# Shaping a nanobody against an acyl-CoA thioesterase

The target is an acyl-CoA thioesterase, a type of enzyme that splits acyl-CoA into a free acid and coenzyme A.

Target sequence: MNLWFRMIRVIIRALLGRKLDPLGLSVVHFRVWPHDLDVNMHMNNGRYLTLMDLGRLDLMIRTGMGRLLLRERWMPIAASAMIRFRKPLLPFQRFRLETRVLCWDEKWFFLEQKLVQGDRTVSVALLKGCMRVSGGHVPPSDIFEKVTGRAHPAPEMPETVQRWVEAEDAVKEQV

The site spans the target's R13–H29 stretch, strand residues from R100 to K114, and the T148–E156 segment. The binder is a nanobody, numbered sequentially rather than by an antibody scheme.

Starting binder: EVQLVESGGGLVQAGGSLRLSCVASGIITSKTVLAWYRQPPGNERDWVATIIRDATYYADSVKGRFTVSRDNAKNTLYLQMNSLEPEDTATYYCWDYNRNIWGQGTLVTVSS

All structures and outcomes here are computed predictions, unconfirmed by measurement. Each round makes substitutions in the template, the best binder so far.

## Y57H

The binder's Y57, in CDR2, rests against target T148 and H152 and hydrogen-bonds to the A151 backbone. Is Y57H expected to increase affinity?

No, a decrease is expected, and the model cannot place the binder reliably. Histidine's shorter side chain may not reach the backbone as tyrosine does.

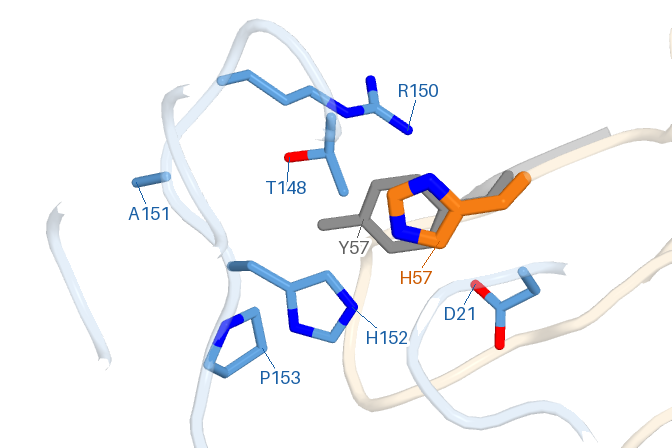
Y57H near target T148, A151 and H152, with the old side chain gray, the new one orange and target residues blue. Here and below, any dashes link polar atoms that lie close in one sampled model; the text goes by what most predictions agree on, which may be fewer bonds.

## Y97T

In CDR3, Y97 contacts target L23, R100, L102 and P155. It hydrogen-bonds to the V101 and L102 backbone, and through its own backbone to R100. Is Y97T predicted to be beneficial, detrimental or neutral?

Neutral, so the template keeps tyrosine. Threonine retains only the backbone bond to R100, which suggests that the tyrosine side chain brings little net gain despite its contacts.

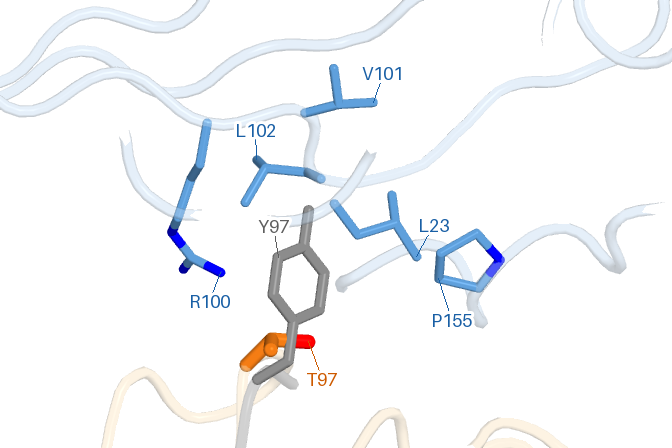
Y97T beside target L23, R100, L102 and P155.

## Y97V and N100A

Y97 lies against the target's L23, L102 and P155, while binder N100, also in CDR3, leans on target R100. Does predicted binding rise after Y97V with N100A?

No, it falls, and the pose becomes uncertain. Both side chains shrink and lose their polar groups, but their effects cannot be separated.

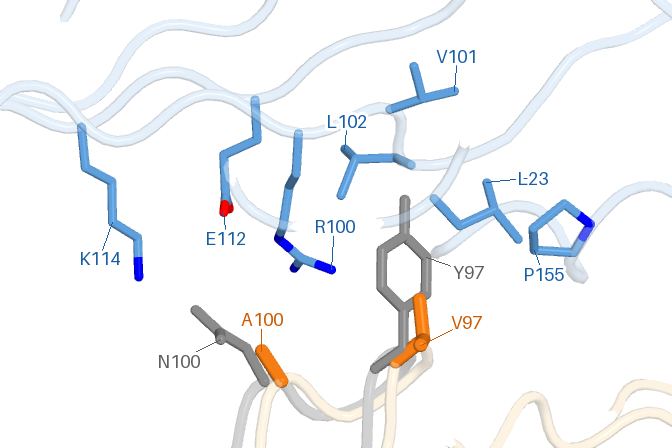
Y97V and N100A near target L23, R100, L102 and K114.

## R53L and Y57E

In CDR2, R53 touches target P153, and Y57 covers T148 and H152. Should R53L with Y57E raise affinity?

No, a large decrease is expected, with no dependable pose. Losing the aromatic ring could be responsible, as could the shift toward negative charge.

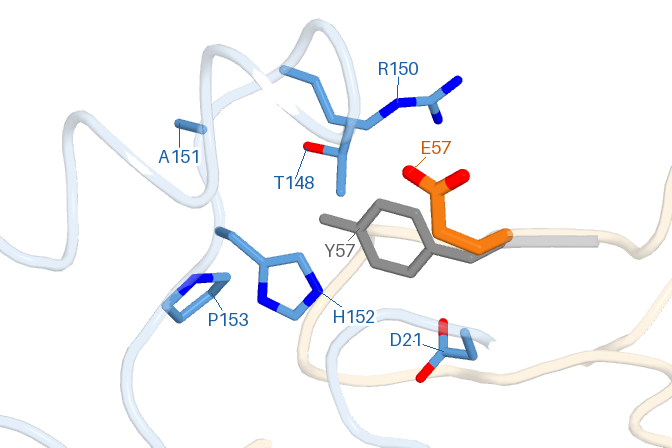
Y57E near target T148, A151 and H152.

## T50D and T56S

Binder T50 hydrogen-bonds to target D21, and the backbone of T56 bonds to target R150. Which label fits these CDR2 substitutions, T50D with T56S: beneficial, detrimental or neutral?

Strongly detrimental, by prediction, and no convincing complex emerges. Repulsion between the new aspartate and D21 is plausible, though T56S may contribute.

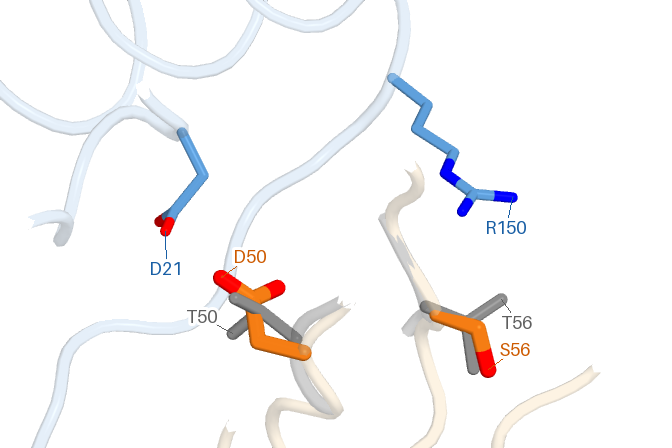
T50D and T56S, laid onto the template's pose, near target D21 and R150.

## N100S

The amide side chain of binder N100 lies against target R100. Does modelled binding rise after N100S?

No, it falls, and the binder's placement is doubtful. Serine may be too short to maintain that contact.

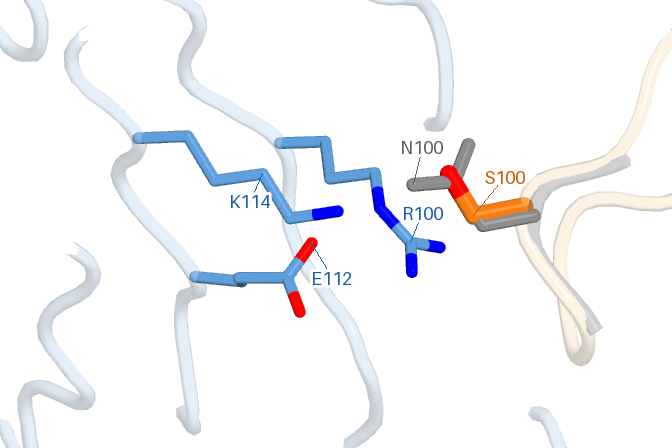
N100S near target R100, E112 and K114.

## Y97F

Binder Y97 combines ring packing with hydrogen bonds to the target's V101 and L102 backbone. Is Y97F expected to increase affinity?

Yes, a large increase is expected, and this becomes the template. F97 gives up those bonds but keeps L23, L102, P155 and its backbone bond to R100. Elsewhere, binder R53 gains a bond to the target's A154 backbone, and V33 loses touch with P155. This greasy patch probably welcomes the ring, while burying the hydroxyl may cost more than its bonds repay.

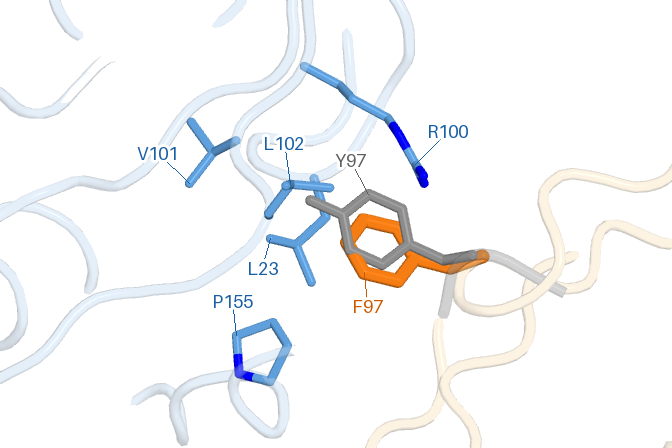
Y97F among target L23, V101, L102 and P155.

## A55G and N100D

A55, in CDR2, only grazes target P153, and binder N100 rests on target R100. Is A55G with N100D predicted to be beneficial, detrimental or neutral?

Beneficial, and both enter the template. G55 has no lasting contact. D100 stays against R100 and forms a salt bridge with target K114, though it also approaches the target's acidic E98 and E112. The bridge is a plausible source of the gain, but glycine's flexibility could also help.

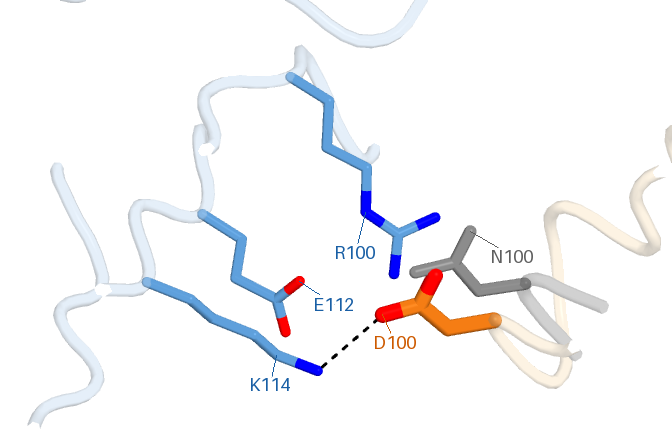
N100D near target R100, E112 and K114.

## W95Q

W95, at the base of CDR3, lies across target G24, L25 and R100. Does predicted binding rise after W95Q?

No, it falls sharply, leaving no trustworthy pose. Glutamine probably cannot replace the broad, flat indole surface.

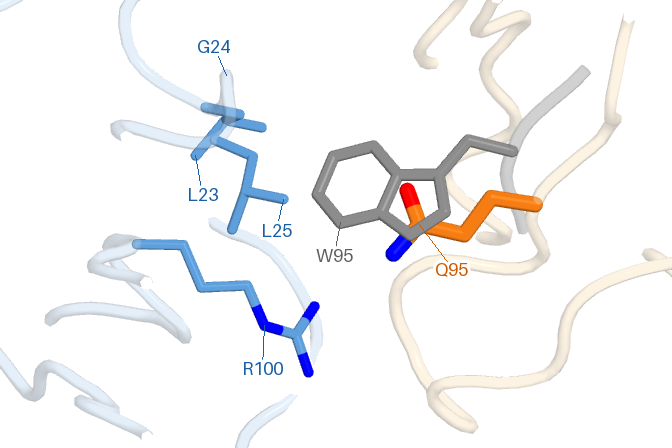
W95Q near target G24, L25 and R100.

## F97D

The binder's F97 nestles among target L23, L102 and P155. Should F97D raise affinity?

No, a large decrease is expected, and the model finds no secure placement. Aspartate removes the ring and would put a charge among nonpolar neighbors.

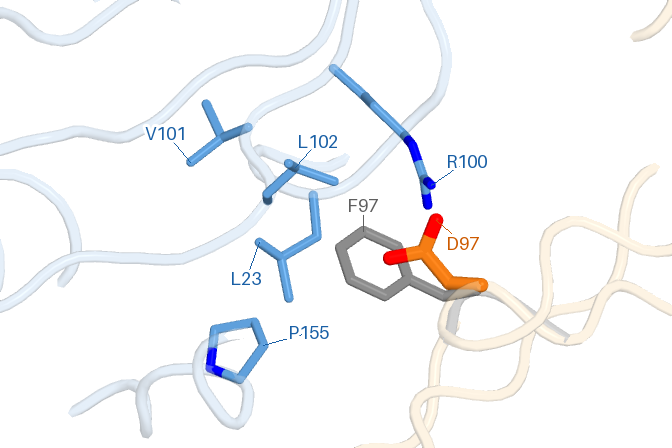
F97D, laid onto the template's pose, near target L23, L102 and P155.

## F97L

The same ring meets the target's two leucines and proline with a flat face. Is F97L predicted to be beneficial, detrimental or neutral?

Strongly detrimental, with the pose unresolved. Hydrophobicity alone seems insufficient, and the ring's shape and reach probably matter.

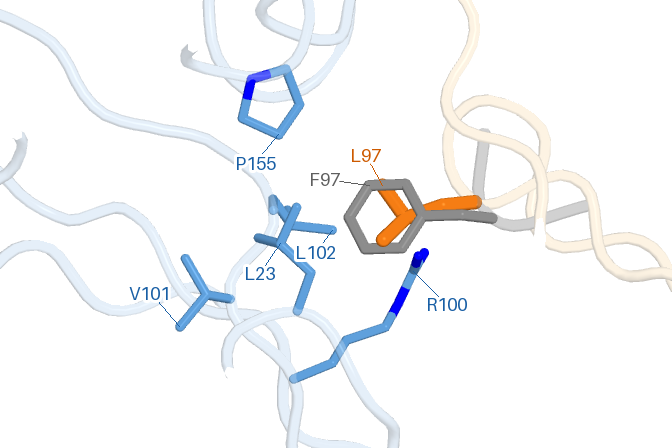
F97L near target L23, L102 and P155.

## I52H

In the template's CDR2, I52 contacts target P153 and P155. Does computed binding rise after I52H?

Yes, it rises, and H52 joins the template. It packs instead against target L23 and H152, hydrogen-bonding to the latter. Binder D54 gains contact with P153 and a salt bridge to R150, and Y57 also bonds to R150. Binder D100 no longer crowds target E98. A ring that both packs and hydrogen-bonds may seat the whole loop better.

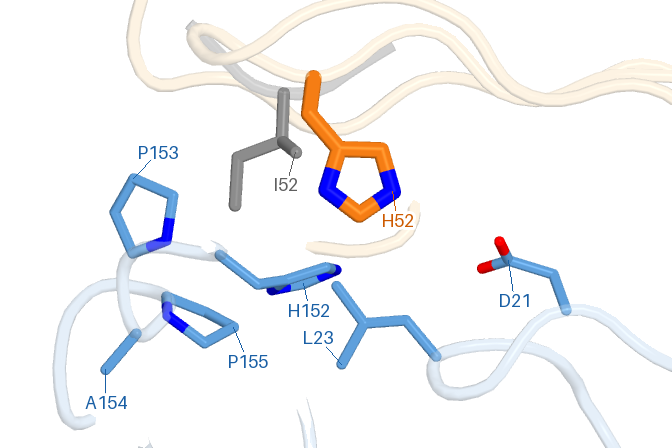
I52H near target L23, H152, P153 and P155.

## V33R

V33, in CDR1, touches target L23. Is V33R expected to increase affinity?

No, a large decrease is expected. Arginine still meets L23, and the binder gains a T50 bond to target D21 and a W102 contact with L25. However, binder K31 loses E156, R53 loses P153, and D54 loses its bridge to R150. The long side chain may displace the neighboring loops.

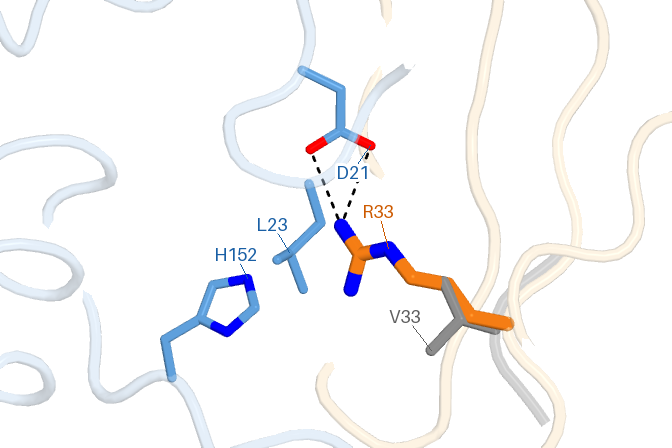
V33R near target D21, L23 and H152.

## V33Y

The template's compact V33 has target L23 as its partner. Is V33Y predicted to be beneficial, detrimental or neutral?

Strongly detrimental. Tyrosine keeps L23 and adds a hydrogen bond to target D21, but binder D54 loses R150 and P153, and Y57 loses its bond to R150. As with arginine, extra bulk seems to disturb CDR2.

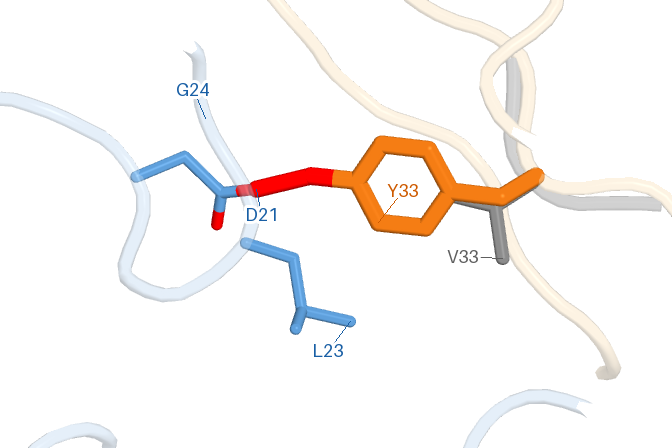
V33Y near target D21, L23 and G24.

## W95L and F97W

Binder W95 covers target G24, L25 and R100, while F97 meets L23, L102 and P155. Does predicted binding rise after W95L with F97W?

No, it drops steeply, and no reliable complex forms in the model. Leucine may underfill one patch, or tryptophan may overfill the other.

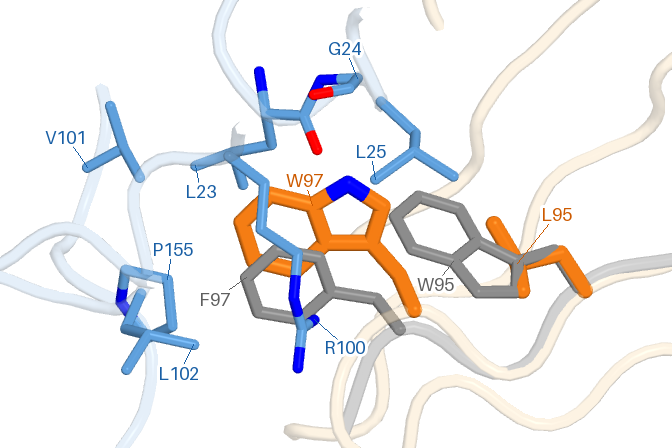
W95L and F97W, laid onto the template's pose, near target L23, L25, R100 and L102.

## H52T

Binder H52 touches target L23 and hydrogen-bonds to target H152. Should H52T raise affinity?

No, a decrease is expected. Threonine makes no consistent contact, binder R53 loses P153, and the bridge from D54 to R150 disappears. It is probably too short to brace the loop.

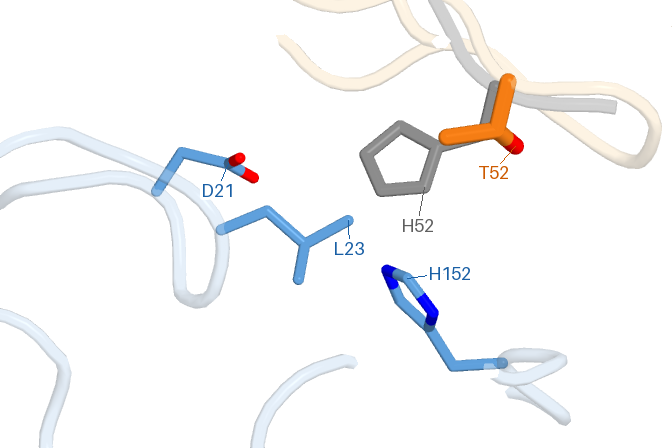
H52T near target D21, L23 and H152.

## W95E

The indole of binder W95 spans target G24, L25 and the positively charged R100. Is W95E predicted to be beneficial, detrimental or neutral?

Strongly detrimental, with no settled pose. Any attraction to R100 apparently cannot offset the lost packing, which is consistent with W95Q.

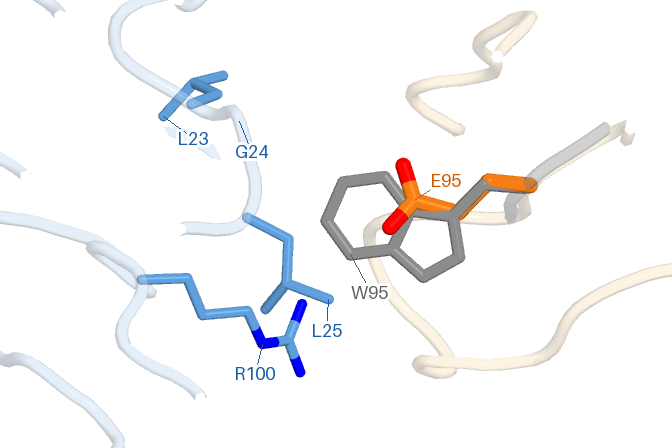
W95E, laid onto the template's pose, near target G24, L25 and R100.

## What this target wants

The best design carries I52H, A55G, Y97F and N100D. It is predicted to bind far better than the starting binder, with a confidently modelled interface.

Final binder: EVQLVESGGGLVQAGGSLRLSCVASGIITSKTVLAWYRQPPGNERDWVATIHRDGTYYADSVKGRFTVSRDNAKNTLYLQMNSLEPEDTATYYCWDFNRDIWGQGTLVTVSS

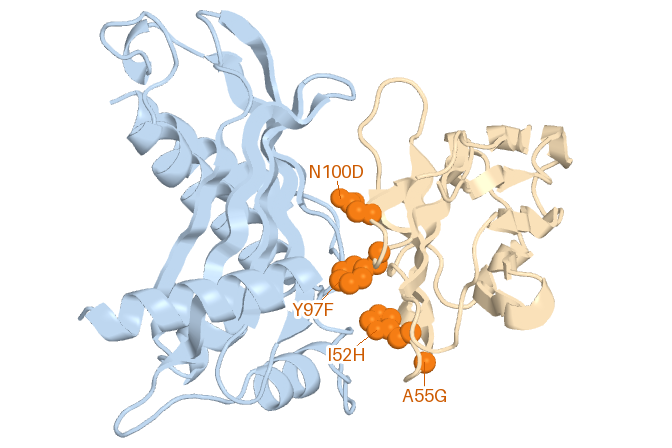
The final complex, with the target pale blue, the binder pale orange and side chains that differ from the start as orange spheres.

In CDR3, the predictions favor tryptophan at 95 over target G24, L25 and R100, and phenylalanine at 97 among L23, L102 and P155. Aspartate at 100 pairs with target K114, although its benefit appears only together with G55.

In CDR2, they favor histidine at 52 against target L23 and H152, and tyrosine at 57 along T148, R150 and H152, with D54 bridging to R150. In CDR1, compact valine at 33 fares better than arginine or tyrosine. Binder K31, E44, D46 and D60 form modelled salt bridges with target E156, R13, R18 and K19, respectively, but no round tests them.

The predictions argue against trading the rings at 95 and 97 for acidic or smaller side chains, adding bulk at 33, and shortening 52, 57 or 100. More tentatively, they disfavor an acid at 50 beside target D21.